Side-chain replacements in a minibinder against adenylate kinase isoenzyme 6

This site on adenylate kinase isoenzyme 6 poses a problem of mixed chemistry. Its largely helical surface sets aromatic and aliphatic groups among amides and carboxylates, so a binder must cover nonpolar atoms without depriving their polar neighbours of partners.

Target sequence: MKLPNILLTGTPGVGKTTLGKELASRSGLKYVNVGDLAREGHLYDGYDEEYGCPILDEDRVVDELEPQMTEGGVIVDYHGCDFFPERWFHIVFVLRTDNGILYKRLETRGYHEKKLQDNIQCEIFQVLYEEAMASYKEEIVHQLPSNEPEQLEDNINQISKWIEQWVKDHNP

Starting design, a 74-residue minibinder: SKALYRRHKQTVQDLVQEFLKELKDPSFDKQDVLDEFLDIFKEFREKHKGDEPAPAIFKIIDDAEKWFRILVAQ

Modelled complex:
Amino acid sequence: MKLPNILLTGTPGVGKTTLGKELASRSGLKYVNVGDLAREGHLYDGYDEEYGCPILDEDRVVDELEPQMTEGGVIVDYHGCDFFPERWFHIVFVLRTDNGILYKRLETRGYHEKKLQDNIQCEIFQVLYEEAMASYKEEIVHQLPSNEPEQLEDNINQISKWIEQWVKDHNP
Amino acid sequence: SKALYRRHKQTVQDLVQEFLKELKDPSFDKQDVLDEFLDIFKEFREKHKGDEPAPAIFKIIDDAEKWFRILVAQ
């Protein structure tokens, strides 16, 4: 049975993880958090002193994920997307959050000073949406609102219907 | 056009950075910084409202203004 690959991207704090885990639970697709993958596999190349965090080794992440992405049926969650092979994804979702709501979420996570400021600017200036539009065909990139619990449920239902239709279309 | 969109976005981004520095400077009154910020972008909107990328750029400005109001209220 052929299964689709889905990218969930967007600024940290927009709700990618909650959506991704719930979609995986309801659809039976596999959920992959690239941040967790990198930490568990030590997929880093250097350290960013300014932000106090390791630097992702993008090539090793791609190598680690390639077998699963070739098999299909994977939901990938990450706040970047320009290093993934374009052929991996059948659809890309960019979650968007009101900057007042996002500010509070990131502050609660312990973001402060420059890191908090830069991430809010990232959302205001649509950095991840523009990255996705530059990396993938326009027709597979979709923005989703991610401010309230109602929107989460609407997003789950909409994407679940898309998955069902995709499976039908590719498994006659 | 994409070139005009990018130029306007960069202008907005540069202005936001300048005003963020003023908000961090205790010699400036935060409400005065916000008032000037809003005035400059009011002028920007009037100057550019007929440009093709105006709706997209004005959405970015809306979000920046909301963010600055939050920062000043703290």

Every structure and effect reported here is computed, and none is measured. The binder meets the site mainly through helices 1 and 3. Each step modifies the current lead, meaning the best design so far, and is compared with it. Residues numbered up to 74 below are the binder's, and higher numbers are the target's.

Step 1. V16A shortens a helix 1 valine that rests against target Phe125. The modelled complex appears far less stable than the starting design. Ala16 only grazes the ring, and binder Leu71 and Gln74 lose contact with target Tyr103. The valine's methyl groups probably both cover Phe125 and help seat the whole binder.

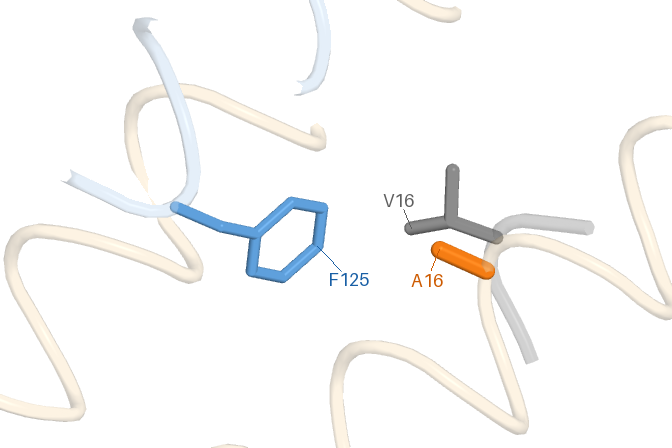
V16A beside target Phe125, with the old side chain in gray, the new one in orange and the target in blue. Dashes in these pictures mark polar contacts in a single prediction; the description keeps to bonds found in a majority of the models.

Step 2. I70L exchanges isomers at a helix 3 position that just brushes target Gly100. Predicted affinity is essentially unchanged, and Ile70 stays. Leucine makes the same marginal contact, which suggests that branching matters little here.

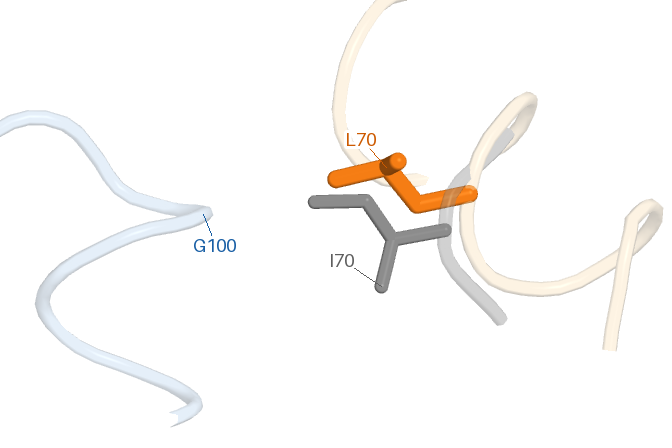
I70L near target Gly100.

Step 3. K9E reverses the charge of a helix 1 lysine that lies against target Phe125, hydrogen-bonds to its backbone and forms a salt bridge with Glu130. The predicted effect is strongly detrimental. No reliable binding arrangement emerges, plausibly because glutamate cannot donate the hydrogen bond and would repel Glu130.

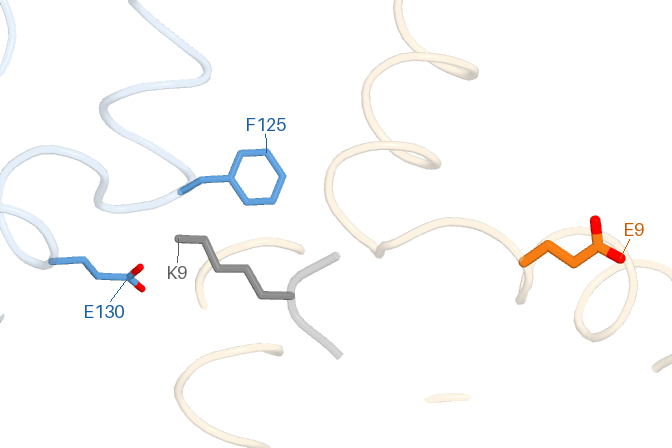
K9E overlaid on the earlier pose, with target Phe125 and Glu130.

Step 4. Y5K/Q17R alters two helix 1 residues: Tyr5 hydrogen-bonds to target Gln126 and Glu130, and Gln17 to target Gln121. The complex is predicted to be much less stable than the current lead. Its geometry is too uncertain to assign contacts. The long cations may be poor substitutes for the original hydrogen-bonding groups, but their effects cannot be separated.

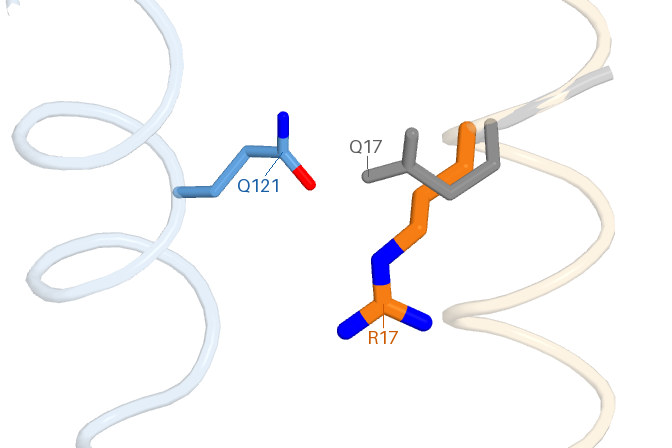
Q17R overlaid on the earlier pose, with target Gln121.

Step 5. Q13N/K66M/W67L involves both binding helices. Gln13 touches target Phe125, Lys66 pairs with Asp98, and Trp67 lies across Gln117, Ile120, Gln121 and Ile124. Introducing the set sharply lowers predicted affinity. Asn13 still meets Phe125, Met66 trades the salt bridge for contact with Asn99, and Leu67 reaches Tyr103 and the isoleucines but neither glutamine. Losing the broad ring may contribute, although no replacement is isolated.

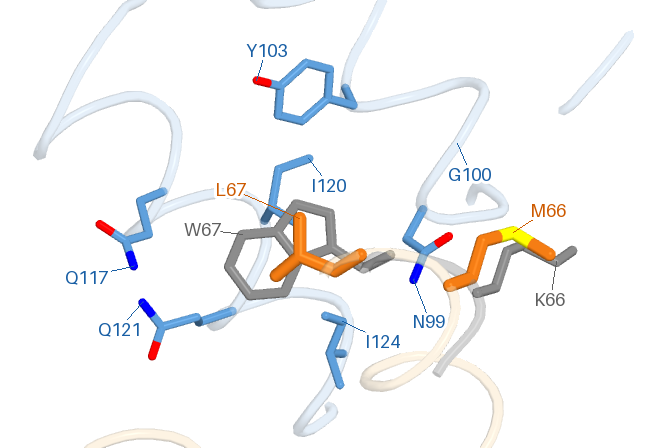
W67L and K66M among target Asn99, Tyr103, Gln117, Ile120, Gln121 and Ile124.

Step 6. R6Q/K24A removes two positive charges from helix 1. Arg6 has no persistent target contact, while Lys24 hydrogen-bonds to target Gln117. The prediction is favorable, and this variant becomes the current lead. Gln6 now hydrogen-bonds to target Glu130, and Ala24 makes no lasting contact. The new bond may outweigh the lost one, but either replacement could be responsible.

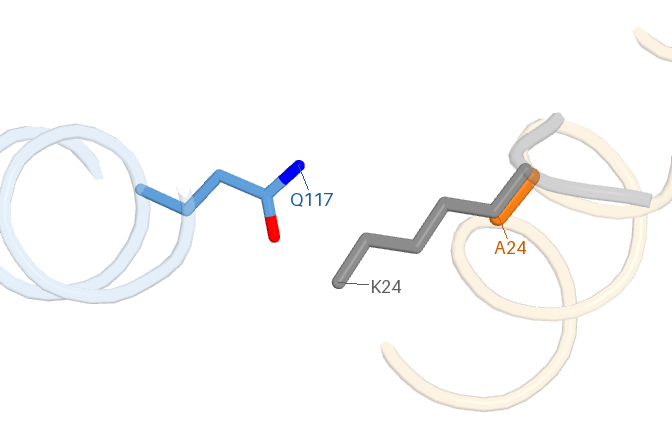
K24A near target Gln117.

Step 7. Y5W enlarges the helix 1 aromatic residue that hydrogen-bonds to target Gln126 and Glu130. The modelled complex appears less stable than the current lead. Trp5 keeps only the bond to Glu130, and a new contact between binder Trp67 and target Tyr103 does not compensate. Tyrosine's hydroxyl can both donate and accept, so it probably serves this polar pair better than an indole NH.

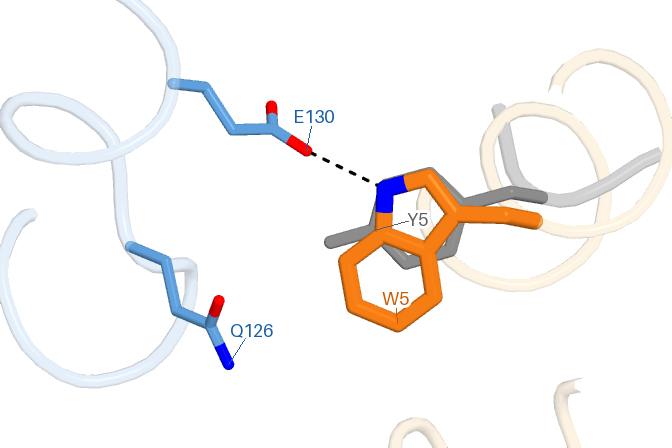
Y5W with target Gln126 and Glu130.

Step 8. W67F reduces the helix 3 ring that spans target Gln117, Ile120, Gln121 and Ile124. Predicted affinity rises, and the replacement is carried forward. Phe67 gives up Gln121, keeps the other partners and adds Tyr103. A compact, wholly nonpolar ring seems to fit better between the tyrosine and the isoleucines.

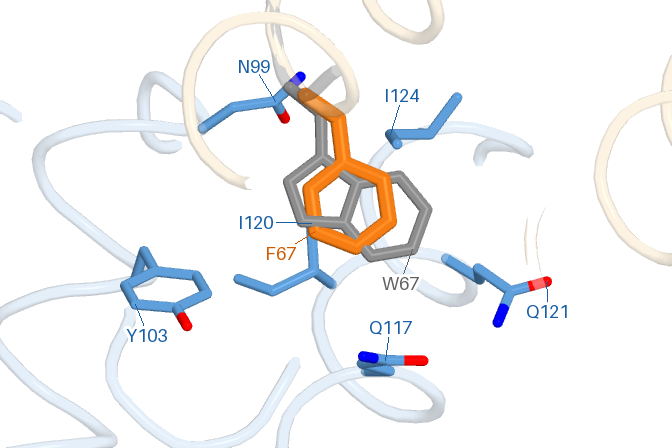
W67F among target Tyr103, Gln117, Ile120, Gln121 and Ile124.

Step 9. F67L puts an aliphatic group in place of that ring, which contacts target Tyr103, Gln117, Ile120 and Ile124. The computed effect is detrimental, so Phe67 stays. Leucine retains the hydrophobic partners but falls short of Gln117. Hydrophobicity alone appears insufficient, and the reach and flat face of phenylalanine probably matter too.

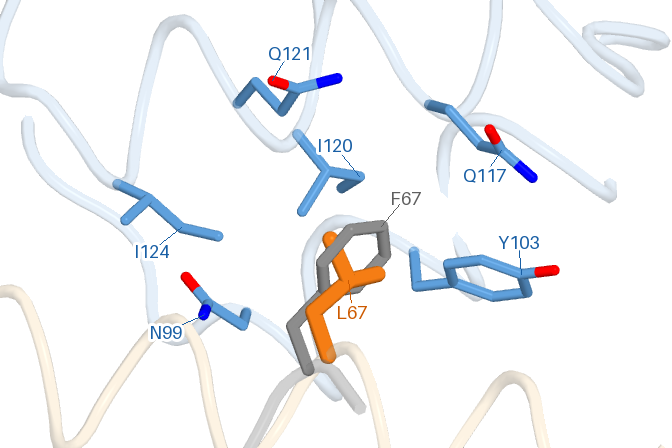
F67L with target Tyr103, Gln117, Ile120 and Ile124.

Step 10. K66Q neutralizes the helix 3 lysine paired with target Asp98. The modelled complex appears about as stable as the current lead, which is retained. Gln66 only skims target Asn99 and Gly100. The salt bridge thus seems to add little, as is common for ion pairs exposed to water.

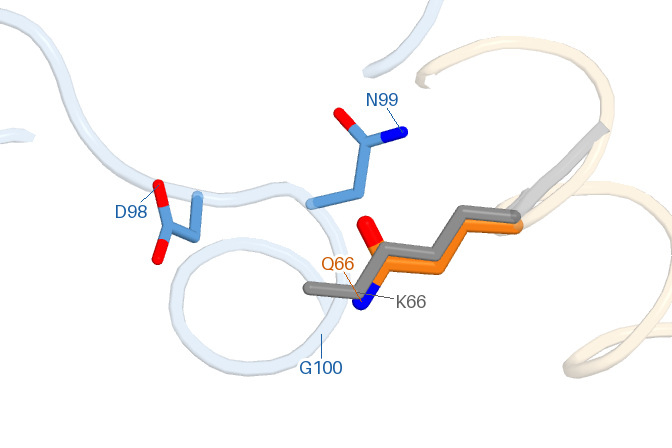
K66Q near target Asp98, Asn99 and Gly100.

Step 11. D29E lengthens an acidic loop residue that has no regular contact with the target. Predicted affinity stays about the same, and the replacement is not adopted at this step. Glu29 also lies clear of the target, consistent with a conservative change outside the interface.

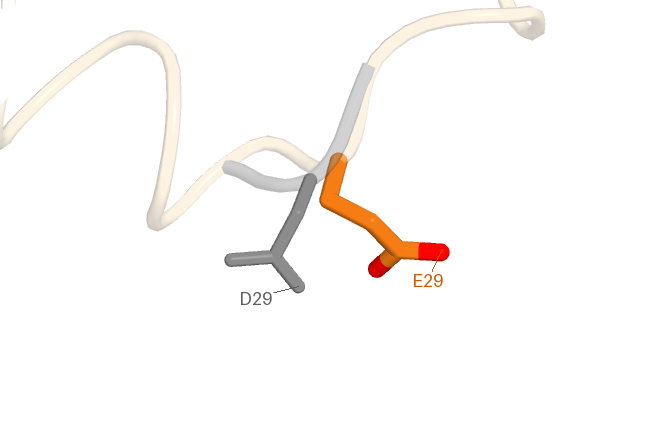
D29E, with no target residue close enough to be drawn.

Step 12. V16Q/D63W/F67H changes Val16, which contacts target Phe125, and two helix 3 residues. Asp63 touches target Ile124 and hydrogen-bonds through its backbone to Asn99, while Phe67 sits between Tyr103 and the isoleucines. The combination is predicted to be highly unfavorable. No dependable pose results. Polar groups at two hydrophobic contacts, or crowding by Trp63, could each explain this.

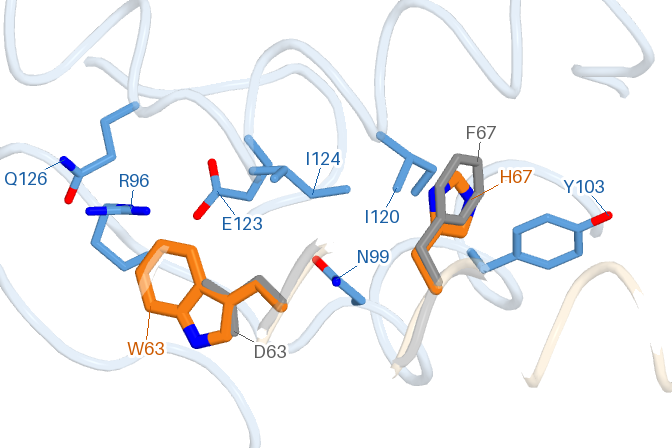
F67H and D63W overlaid on the earlier pose, with target Asn99, Tyr103, Ile120 and Ile124.

Step 13. K66R/Q74H replaces the partner of target Asp98 and the binder's terminal glutamine, which leans on target Tyr103. The predicted complex is less stable than the current lead. Arg66 keeps the salt bridge and adds a hydrogen bond to Asn99, while His74 leaves Tyr103 to bond with Glu107. The added polar bonds may not repay the lost packing, though the contacts do not settle the cause.

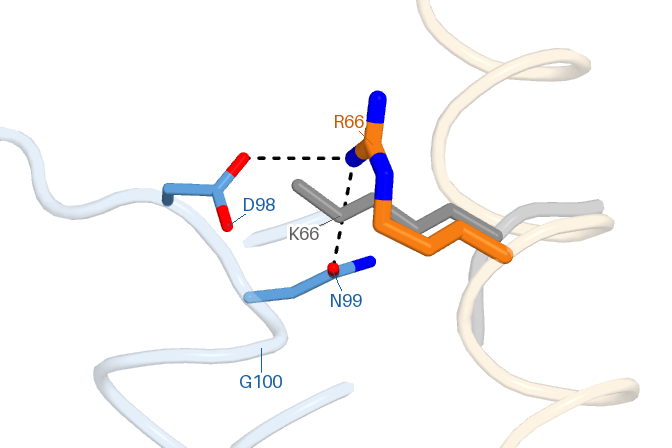
K66R with target Asp98, Asn99 and Gly100.

Step 14. I60A/F67I/I70M reshapes the nonpolar face of helix 3. In the current lead, Ile60 meets target Phe125, Ile70 meets Tyr103, and Phe67 bridges Tyr103, Gln117 and the isoleucines. Predicted affinity falls steeply. Ala60 and Met70 keep their partners, but Ile67 loses Gln117 and Ile124 while gaining Asn99. Binder Leu20 picks up Gln117, yet the hydrogen bonds from Tyr5 to Gln126, Gln17 to Gln121 and Asp63 to Asn99 disappear. Together, the replacements probably shift how the binder sits.

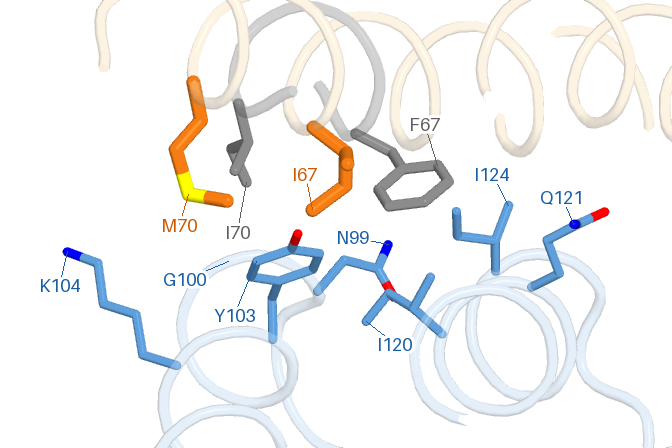
F67I and I70M with target Asn99, Tyr103, Ile120 and Ile124.

Step 15. V12S/V16I/K66R changes both helix 1 valines on target Phe125 and the lysine paired with Asp98. The computed effect is severely detrimental. Ser12 loses the ring, Ile16 keeps it, and Arg66 merely grazes Asn99. The Gln17 bond to target Gln121 and the Leu71 contact with Tyr103 also vanish. Disturbed packing around Phe125 is a likely cause, though no single replacement can be blamed.

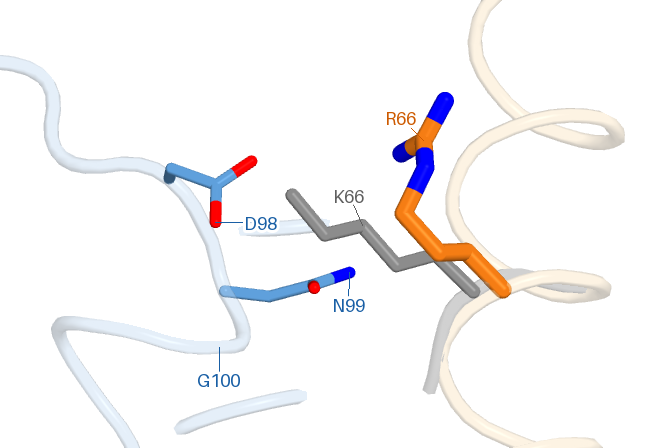
K66R near target Asp98, Asn99 and Gly100.

Step 16. D29E/E36K/K66Q combines two earlier replacements with a charge reversal in helix 2. Neither Asp29 nor Glu36 has a stable target contact, and Lys66 pairs with target Asp98. The modelled complex appears more stable than the current lead, and all three are carried forward. Gln66 settles against target Asn99 and binder Val16 gains contact with Gln121, while Glu29 and Lys36 remain off the interface. Since D29E and K66Q were each neutral alone, the gain may come from E36K or from the combination. The contacts do not show how Lys36 would help.

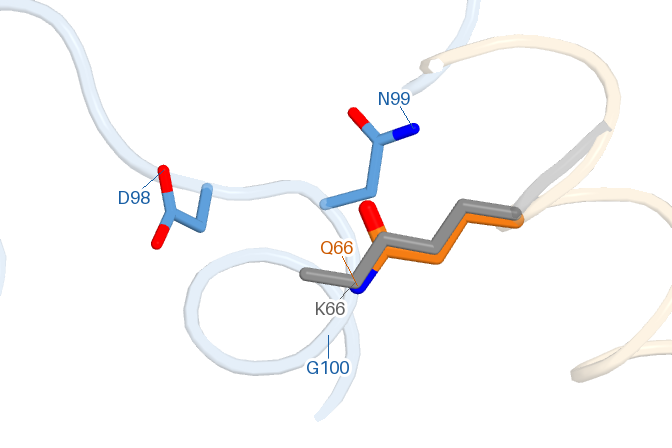
K66Q beside target Asp98, Asn99 and Gly100.

Step 17. K9G/Q13D alters two helix 1 residues that lie against target Phe125, of which Lys9 also pairs with Glu130. Predicted affinity drops greatly. Gly9 scarcely reaches the ring and cannot form the salt bridge, while Asp13 still touches Phe125. Lost lysine contacts, a helix loosened by glycine and a charge beside the ring may all contribute.

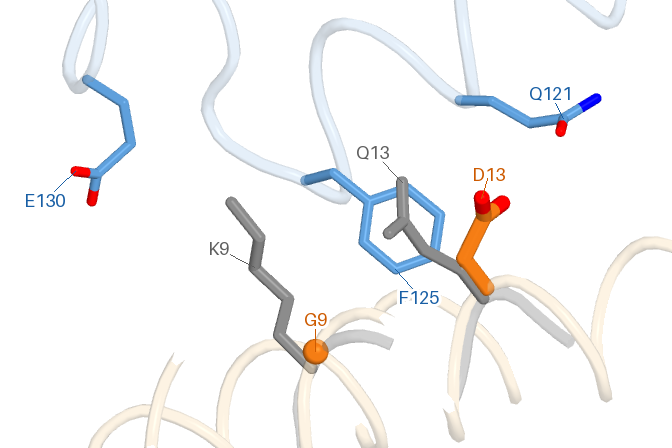
K9G and Q13D with target Gln121, Phe125 and Glu130.

Step 18. K9F/I60L replaces the same lysine and the helix 3 isoleucine that contacts target Phe125. The predicted effect is detrimental. Both new residues touch Phe125, but the salt bridge is gone, as are the Tyr5 hydrogen bonds to target Gln126 and Glu130. Nonpolar contact alone seems not to replace lysine, although I60L may share responsibility.

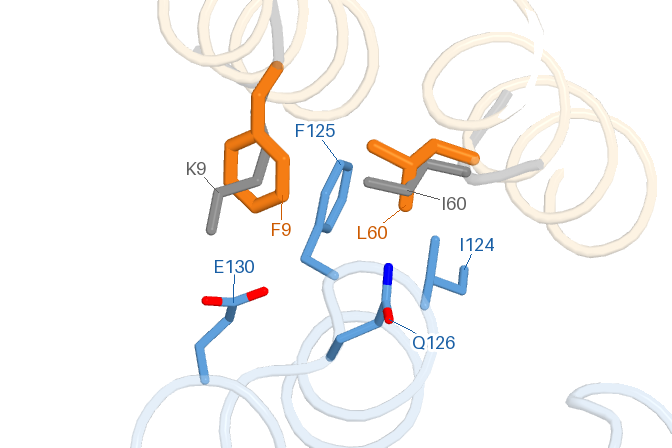
I60L and K9F with target Ile124, Phe125, Gln126 and Glu130.

The best design is that of step 16, carrying R6Q/K24A/D29E/E36K/K66Q/W67F. It is predicted to bind far better than the starting design, and its interface is modelled with confidence.

Final sequence: SKALYQRHKQTVQDLVQEFLKELADPSFEKQDVLDKFLDIFKEFREKHKGDEPAPAIFKIIDDAEQFFRILVAQ

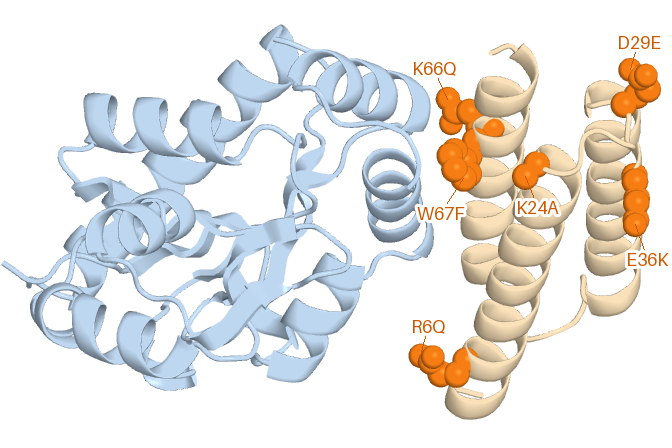
The final complex, with the target in pale blue, the binder in pale orange and side chains that differ from the start as orange spheres.

The predictions favor a binder that surrounds target Phe125 with Val12, Val16, Ile60 and the hydrocarbon portions of Lys9 and Gln13. They favor a long cation at position 9 for target Glu130 and tyrosine at position 5 for Gln126 and Glu130, with Gln17 retained opposite Gln121. On helix 3, phenylalanine at position 67 suits the patch around target Ile120 and Ile124 better than tryptophan or leucine, while Ile70, Leu71 and the terminal Gln74 cover Tyr103. Position 66 can be a neutral amide, since the salt bridge to target Asp98 appears dispensable. The clearest things to avoid are an acid at position 9 and a smaller side chain at position 16. Combined replacements also caution against stripping nonpolar bulk from around Phe125 or giving up packing for extra peripheral hydrogen bonds.